# Reading a nanobody interface, mutant by mutant

Our target is the galactitol-specific phosphotransferase enzyme IIB component.

Target sequence: MKKVIVACGSGVATSQTVASKVSRLLNERNQSHIKVEVIDLKSLDSHIKDSAAYIAITKVDKQYPIPVINGIAFLTGMGMEQELQKVIDACK

Starting nanobody, numbered sequentially along the chain: QVQLVESGGGLVQPGGSLRLSCAASGFTLSNYVMTWVRQAPGKGPEWIATIISPGANAYADSTKGRFTISRDNAKNTLYLQMTSLKPEDTALYYCARNDERSTGANAFDYRGPGTQVTVSS

Predicted starting complex, target first:
């Protein structure tokens, strides 16, 4: 089972909305084995090693050893399919 | 009723600056995720920037740190500060309110009519 994380500064409604949308989209593509987990941005570094990808909602100022996915695409619907494919690819 | 009205567009030379405004009425702007989108002639809409309650910001790579989204809650107004403008920034710029209930590709419930930005010698 592969884990993908979503983080936001306050870690609340926006992160949950994005996680819910991504989980539903993954299920529609028969990718239910991919777990989407909401975490506090302060805990991000401790989760990186156990995660296949990071869905970012806030500005990302540093490099991570896993793919960084644009979480805003799931809020706006703009570029959503491209970013979802990146999530799927990261969990292969 | 909900209304979004953009202003501040115009003709500028390459390297110039503009500040776009989006005046909101009928709702409290700070309670919503708000987005700037642009559309150039013959192209599809392009996401530019989003400001998230409580104020986290995200930007498209195409801006390369040249644009800044902000809001003034007292004026219920969203801004896009643009600097180092290039001819490829020429487009109709509009603000949009994200519909957090949407599950589809079009996640905006309201948008403004837009303000034209033209970057040309």
């Amino acid at each position: 089972m592969k884990k993908v994380i979503v983080a936001c500064g306050s870690g609340v409604a926006t992160s949950q909305t994005v996680a819910s949308k991504v989980s539903r989209l993954l299920n529609e593509r028969n990718q239910s084995h991919i777990k989407v987990e909401v975490i506090d941005l302060k805990s991000l570094d401790s989760h990186i090693k156990d995660s296949a990808a990071y869905i970012a909602i806030t500005k990302v100022d540093k490099q991570y050893p896993i793919p960084v996915i644009n979480g805003i695409a799931f809020l706006t619907g703009m570029g959503m399919e491209q970013e979802l494919q990146k999530v799927i690819d990261a969990c292969k | 009723q909900v209304q979004l009205v953009e202003s501040g567009g115009g003709l500028v030379q390459p390297g110039g600056s503009l500040r776009l405004s989006c005046a909101a009425s009928g709702f409290t702007l700070s309670n919503y995720v708000m987005t700037w989108v642009r559309q150039a002639p013959g192209k599809g809409p392009e996401w530019i920037a989003t400001i998230i309650s409580p104020g986290a910001n995200a930007y498209a790579d195409s801006t390369k740190g040249r644009f800044t989204i902000s809001r003034d809650n007292a004026k219920n107004t969203l801004y896009l500060q643009m600097t180092s403008l290039k001819p490829e920034d020429t487009a109709l710029y509009y603000c949009a309110r994200n519909d957090e209930r949407s599950t589809g590709a079009n996640a905006f419930d309201y948008r403004g009519p837009g303000t034209q930005v033209t970057v040309s010698s």

Every structure and binding effect we discuss is inferred by computation, and none has been measured.

## 1. A105K/F108W

We begin in the binder's CDR3, with the starting nanobody as our template. A105 only grazes the target's T76, G77, M78 and M80, while the binder's F108 rests against T76 and M78.

With lysine and tryptophan in their places, predicted affinity decreases. The mutant has no reliable pose, so we cannot read its contacts. Both side chains grow, which may crowd this patch, but we cannot assign the loss to either one.

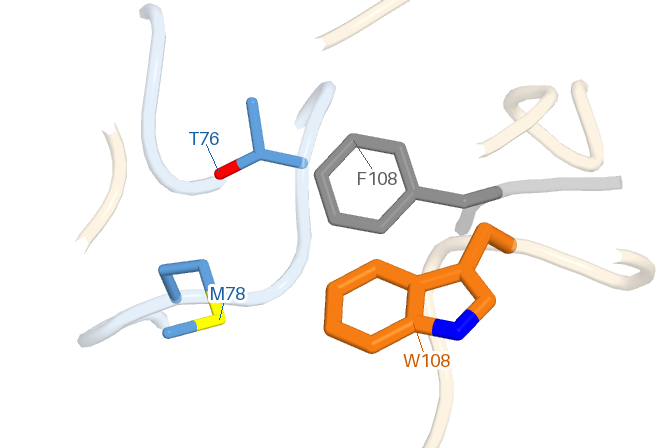
F108W beside target T76 and M78, with the old side chain in gray, the new one in orange and the target's residues in blue. Dashes in these pictures mark polar contacts in a single prediction; the discussion ignores those that don't recur across predictions.

## 2. I52Y

Now to CDR2, where I52 nestles against the target's T14, I57 and I72. What happens if we make it a tyrosine?

We get a poorer predicted binder, and its placement on the target is uncertain. Isoleucine is compact and nonpolar, a natural partner for the target's isoleucines, so a long ring tipped with a hydroxyl probably fits less well.

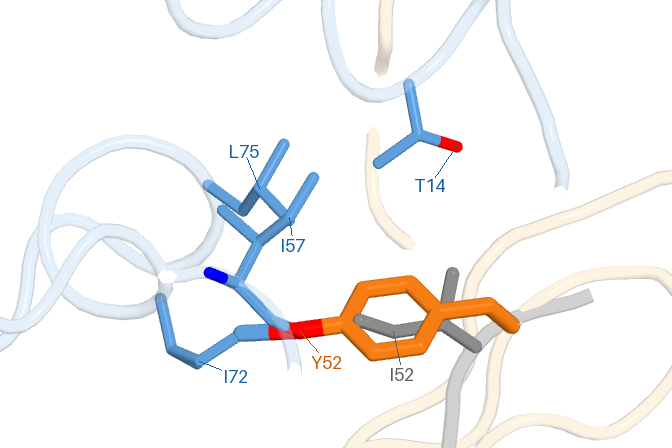
I52Y among target T14, I57, I72 and L75.

## 3. A58L/S102Q

This mutant alters two loops. In CDR2, A58 lies against target I72, and in CDR3, S102 uses its backbone to hydrogen-bond with target K21.

The predicted effect is strongly negative, and no trustworthy pose emerges. Glutamine could in principle keep a backbone bond, so we might suspect that leucine overfills the space alanine occupies. The pair does not let us test that suspicion.

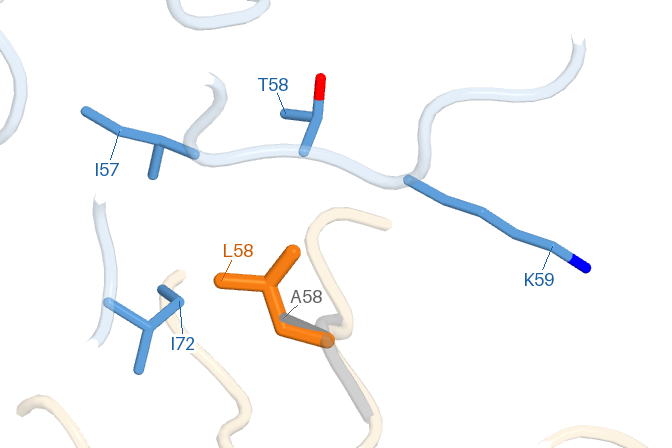
A58L, with the mutant laid onto the template's pose, near target I57, T58, K59 and I72.

## 4. I52T/N98V/F108V

Here the binder changes at I52, which contacts target T14, I57 and I72; at N98, which hydrogen-bonds to the backbone of target L75; and at F108, which covers target T76 and M78.

Predicted affinity decreases, with no dependable structure to inspect. Shrinking positions 52 and 108 removes nonpolar surface, and valine cannot make asparagine's side-chain bond. The result belongs to the combination and tells us little about any single mutation.

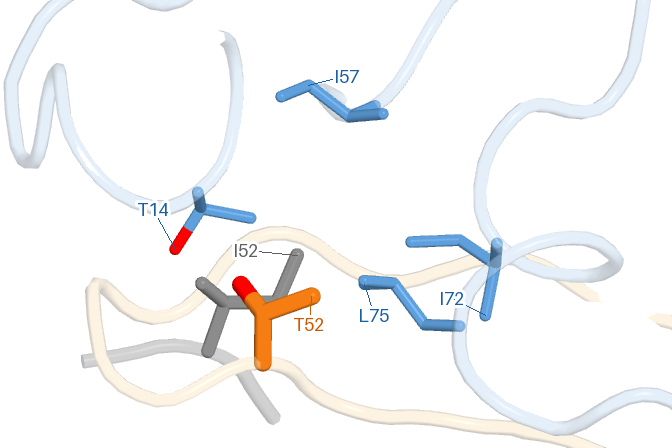
I52T with target T14, I57, I72 and L75.

## 5. P54S/A56E/T103N

In CDR2, P54 has no stable contact and A56 just brushes target T58. In CDR3, T103 leans on target R24 and hydrogen-bonds to it through the binder's backbone.

This mutant is a better predicted binder and becomes our template. S54 now sits against target S10, and N103 hydrogen-bonds to target R24. E56 bonds to the backbone of target G9 and G11 while resting on T58. A glycine-rich loop can offer backbone NH groups to a carboxylate, which plausibly helps, although the three mutations share the credit.

The surroundings adjust too. Binder W47 reaches target N70, binder A58 meets target T58, and binder N57 pairs backbones with target K59, while binder I52 loses touch with target I72.

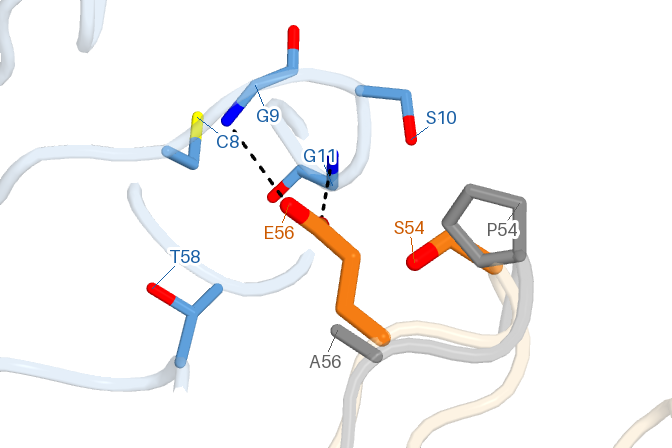
A56E and P54S beside target C8, G9, S10, G11 and T58.

## 6. E56V

Let us stay with that glutamate, which bonds to the backbone of target G9 and G11 and touches T58, and exchange it for valine.

The predicted effect is negative. Valine still touches T58, but its side chain cannot hydrogen-bond to the loop. The binder also loses the W47 contact with target N70 and the N57 bond to target K59. This single mutation suggests that the carboxylate helps seat the whole neighborhood.

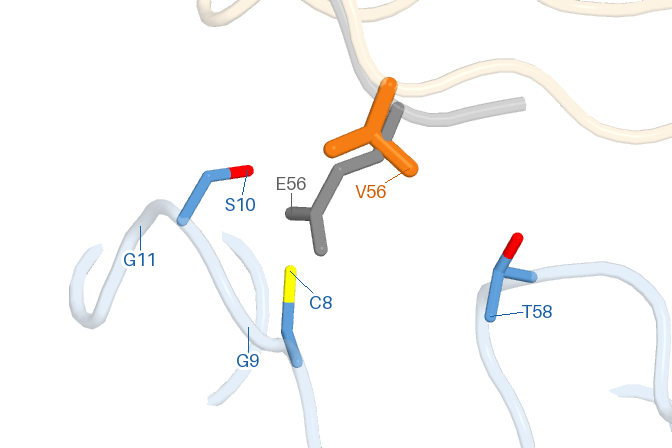
E56V next to target C8, G9, S10, G11 and T58.

## 7. E100R

In the template's CDR3, E100 hydrogen-bonds to target T14. Arginine reverses the charge and lengthens the side chain.

Predicted affinity decreases, and R100 finds no lasting partner on the target. Glutamate can accept a hydrogen bond from a threonine hydroxyl, whereas arginine's side chain is a donor, so the likely cost is a polar contact lost with nothing in return.

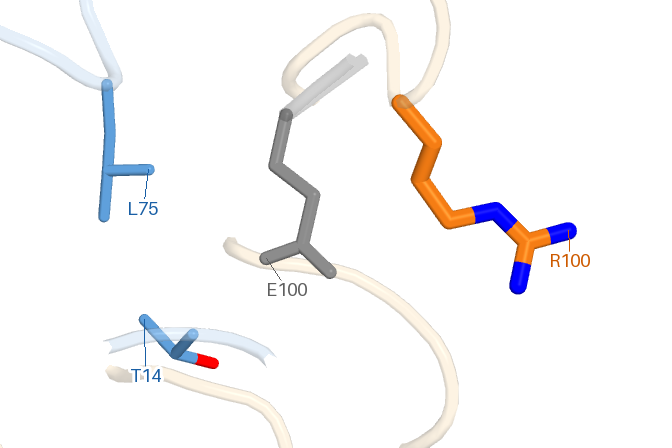
E100R near target T14 and L75.

## 8. I52L/S54R/N98D

At this point binder I52 rests on target T14, binder S54 rests on target S10, and binder N98 bonds to the backbone of target L75.

Changing all three gives a poorer predicted binder. R54 does hydrogen-bond to the backbone of target S10, but L52 only skims its target neighbors, D98 hardly reaches target L75 and T76, and E56 loses its bond to target G11. The new bond apparently cannot make up for the looser fit around it.

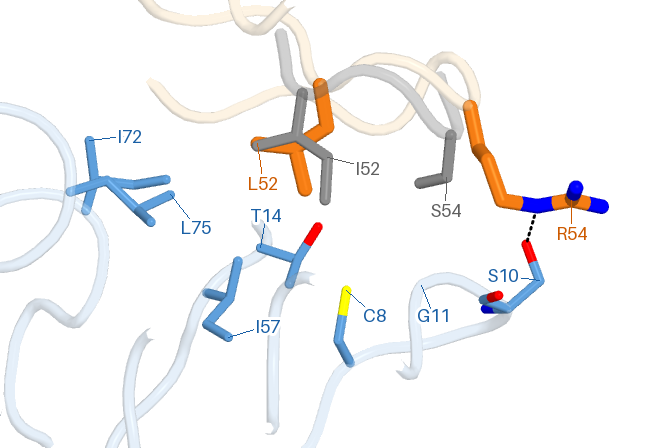
I52L and S54R with target C8, S10, G11, T14, I57, I72 and L75.

## 9. E56D/E100L

Now consider both binder glutamates together. E56 holds the backbone of target G9 and G11 and lies on T58, while E100 bonds to target T14.

Predicted affinity decreases sharply, and the complex cannot be modelled with confidence. Aspartate keeps the charge but is one methylene shorter, so it may fall short of the loop. Leucine gives up side-chain hydrogen bonding altogether. Either or both could be responsible.

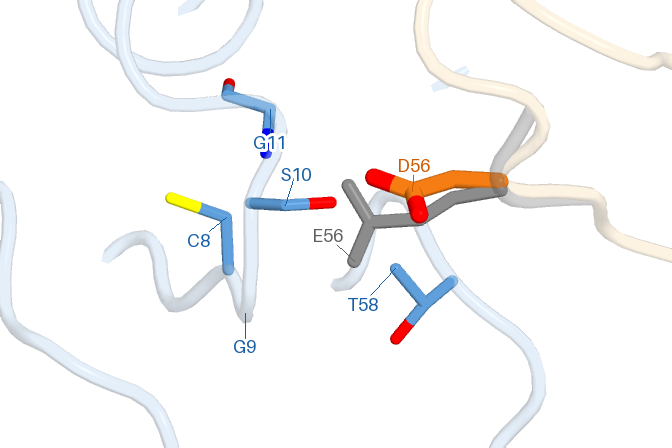
E56D, with the mutant superimposed on the template's pose, beside target C8, G9, S10, G11 and T58.

## 10. T50I/N98M

Two polar binder residues become hydrophobic here: T50 in CDR2, which contacts target I72, and N98 in CDR3, which bonds to the backbone of target L75.

The result is a much poorer predicted binder, without a reliable pose. Although those target residues are nonpolar, both replacements are larger than the originals, and there may simply be too little room.

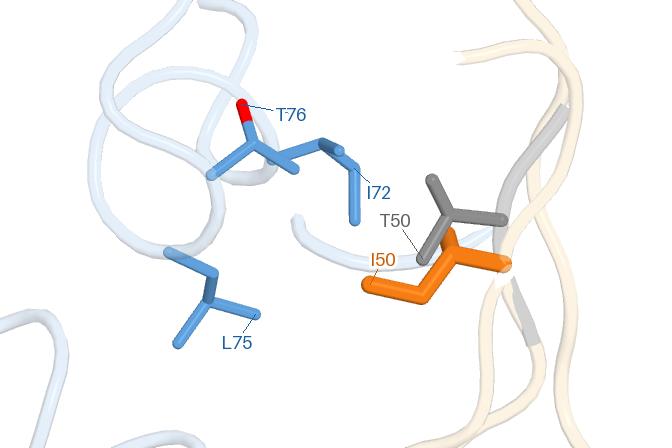
T50I near target I72, L75 and T76.

## 11. N106Y

N106, in the binder's CDR3, makes no consistent contact with the target. Suppose we put a tyrosine there.

The predicted effect is positive, and we carry Y106 forward in the template. It lies against target M78, and its backbone hydrogen-bonds to the backbone of target T76. Aromatic rings pair well with methionine, so the ring probably adds useful packing and steadies the loop for that bond.

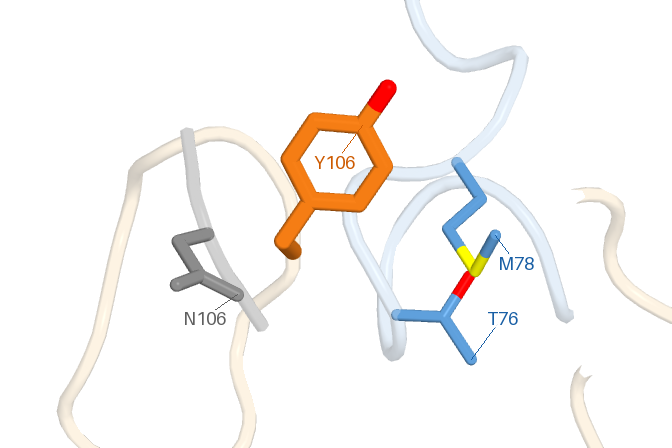
N106Y beside target T76 and M78.

## 12. T35I

We move to CDR1, where T35 makes only glancing contact with target T76. Isoleucine keeps the branched shape but replaces the hydroxyl with an ethyl group.

Predicted affinity decreases steeply. We have no trustworthy pose, and the faint original contact does not explain so large a loss. Perhaps threonine's size or hydroxyl matters for supporting the binder's own loops.

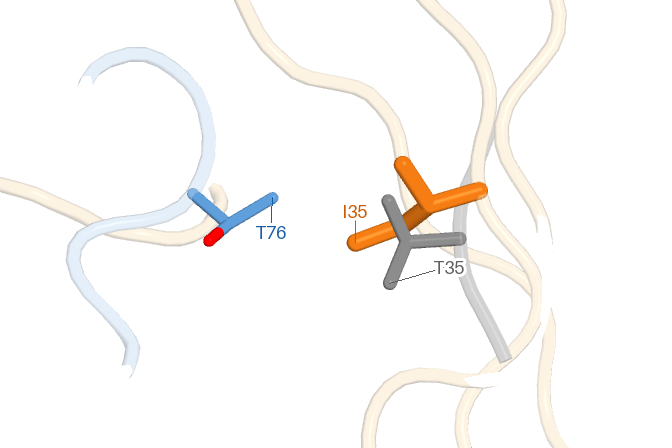
T35I next to target T76.

## 13. S53N

S53, in CDR2, lightly touches target T14. This mutation makes it asparagine, which is larger and still polar.

Predicted affinity is essentially unchanged, so the template keeps its serine. N53 touches T14 just as lightly, which suggests a peripheral position where neither residue contributes much.

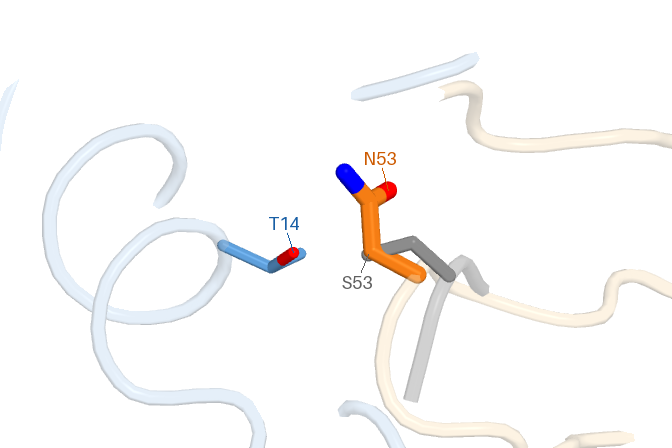
S53N next to target T14.

## 14. A107T/F108Y

Back in CDR3, A107 sits against target T76, with a hydrogen bond between their backbones. Its neighbor F108 covers target T76 and M78. Each mutation adds bulk and a hydroxyl.

The predicted effect is strongly negative. T107 merely grazes target L75 and T76, Y108 has no stable contact, and even binder E56 loses its bond to target G11. This stretch seems to fit too closely to accept both additions, though we cannot separate their effects.

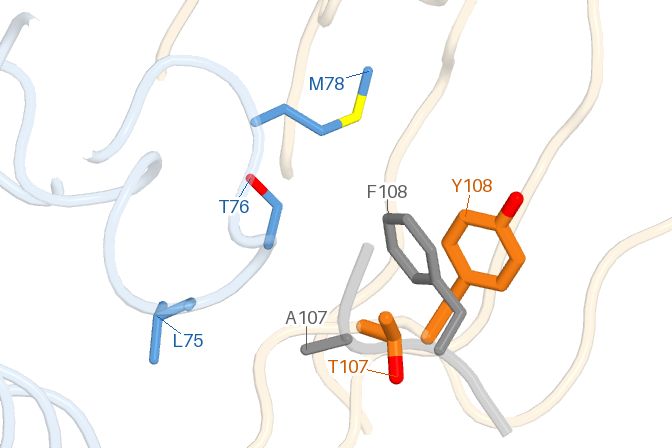
A107T and F108Y with target L75, T76 and M78.

## 15. N98V/S102R

In the current template, N98 only brushes target L75 and T76, while S102 bonds through its backbone to target K21. They become valine and arginine.

Predicted affinity increases greatly, and this is our new template. V98 settles against target L75, a sensible pairing of nonpolar side chains. R102 keeps the backbone bond to K21, and the contacts reveal no role for its side chain.

It is tempting to credit valine, but no mutant isolates it. Recall that N98V also appears in mutant 4, a poorer predicted binder with different accompanying mutations and a different template.

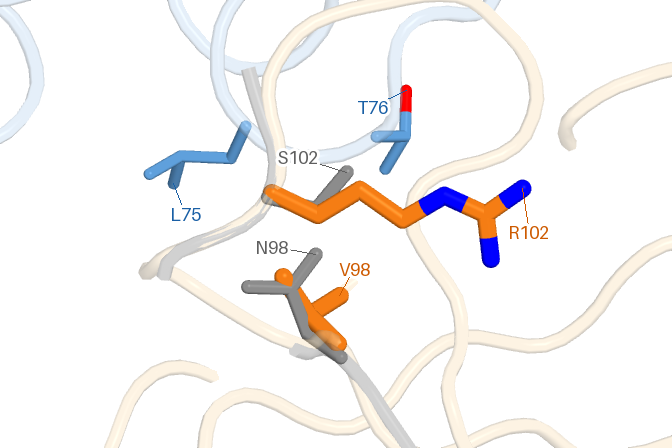
N98V and S102R, with target L75 and T76.

## 16. A107P

Binder A107 still rests on target T76 and shares a backbone hydrogen bond with it. This time we substitute proline.

We get a far poorer predicted binder. P107 stays against T76, but proline has no backbone NH and the bond disappears. So do the Y106 bond to target T76, the V98 contact with target L75 and the N103 bond to target R24. Framework P45 picks up target M78, yet the likely story is a disturbance spreading along CDR3.

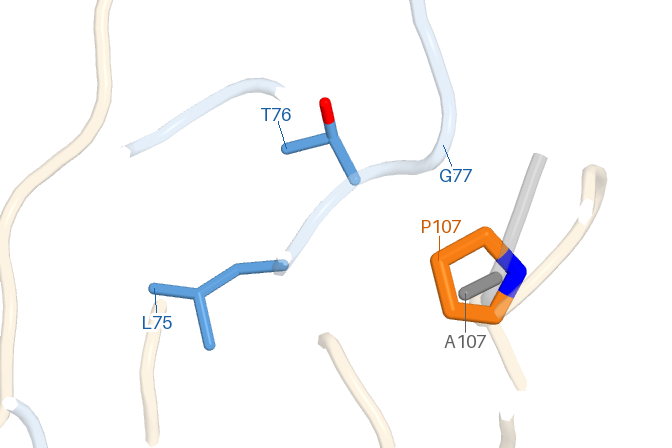
A107P beside target L75, T76 and G77.

## 17. Y106D/A107P

Now we pair that proline with an aspartate. In the template, Y106 and A107 both bond backbone to backbone with target T76; the tyrosine lies on target M78 and the alanine on T76.

The predicted effect is negative, though less so than for proline alone. D106 has no steady partner, P107 contacts target L75 and T76, and binder P45 again meets target M78. Losing the backbone bonds probably hurts. The binder's V98 and N103 keep their contacts this time, which may soften the loss.

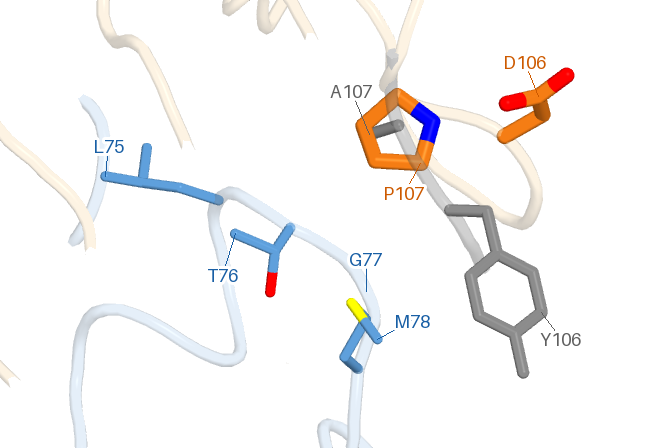
A107P and Y106D with target L75, T76, G77 and M78.

## 18. V98Y

Binder V98 sits against target L75. What does a tyrosine, with its larger surface and its hydroxyl, do there?

Predicted affinity decreases sharply. Y98 keeps the L75 contact and hydrogen-bonds to target K21, but the binder's E100, R102 and N103 all lose their bonds to that lysine. New contacts from binder P45 to target M78 and from E100 to target T14 do not compensate. The ring appears to disrupt the way CDR3 gathers around K21.

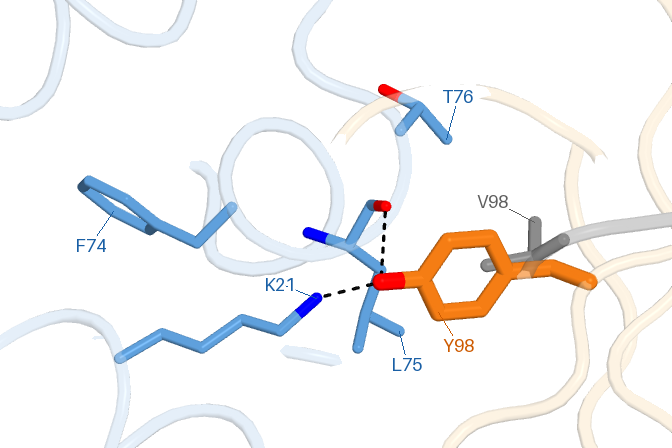
V98Y among target K21, F74, L75 and T76.

## 19. E56I

In this template, E56 bonds to the backbone of target G9, S10 and G11 and lies against G9. We replace it with isoleucine.

The mutant is a poorer predicted binder. I56 rests on target T58, but the loop bonds are gone, along with the contacts of binder W47 with target N70 and binder A58 with T58. As with valine, nonpolar packing seems a weak substitute for the carboxylate.

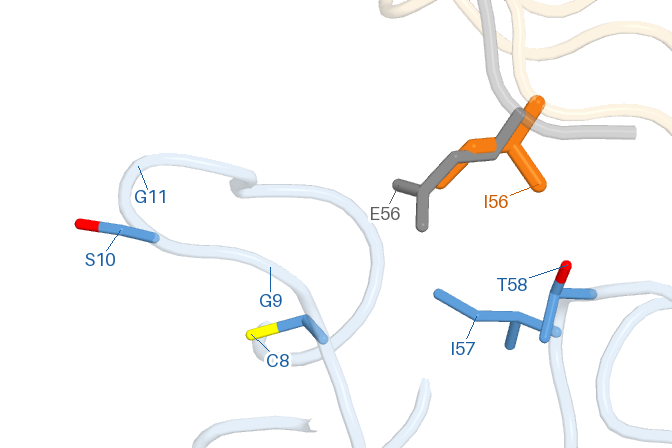
E56I beside target C8, G9, S10, G11, I57 and T58.

## What this target wants from a binder

The best design overall is mutant 15, which carries P54S/A56E/N98V/S102R/T103N/N106Y. It is a far better predicted binder than the start, and its interface is modelled with confidence.

Its sequence is: QVQLVESGGGLVQPGGSLRLSCAASGFTLSNYVMTWVRQAPGKGPEWIATIISSGENAYADSTKGRFTISRDNAKNTLYLQMTSLKPEDTALYYCARVDERRNGAYAFDYRGPGTQVTVSS

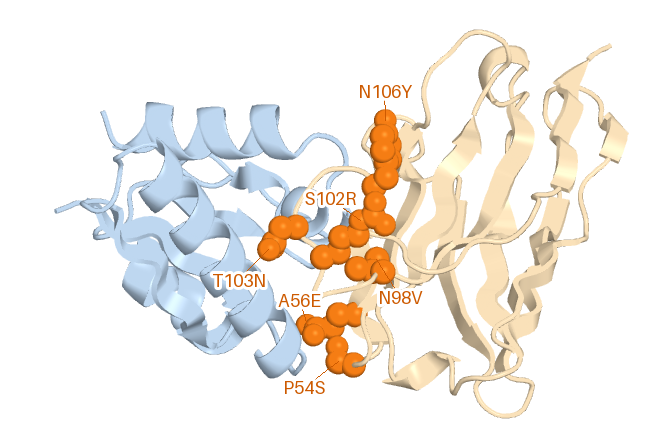
The whole final complex, with the target in pale blue, the binder in pale orange and the side chains that differ from the start as orange spheres.

So what do we take away? First, the predictions favor close, largely nonpolar packing over the target's I72, L75, T76 and M78. The binder surrounds M78 with V37 and the aromatic W47, Y106 and F108. It meets I72 with W47 and the small T50 and A58, and L75 with the compact V98.

Second, they favor hydrogen bonds to the target's backbone. Binder position 56 does best with glutamate reaching the target's G9 to G11 loop, alongside the small S54. Binder N57 pairs backbones with target K59, and binder Y106 and A107 do so with target T76. Elsewhere, target K21 is held by the backbones of binder E100 and R102 and by the polar N103, which also bonds to target R24.

Finally, the predictions argue against aliphatic residues at binder position 56, tyrosine at 52 or 98, isoleucine at 35, arginine at 100 and proline at 107. Enlarging positions 50, 58 or 108 also fares poorly, though we see that only in combinations. Where the fit is already close, the predictions favor keeping the side chain's size and leaving the backbone free to make its bonds.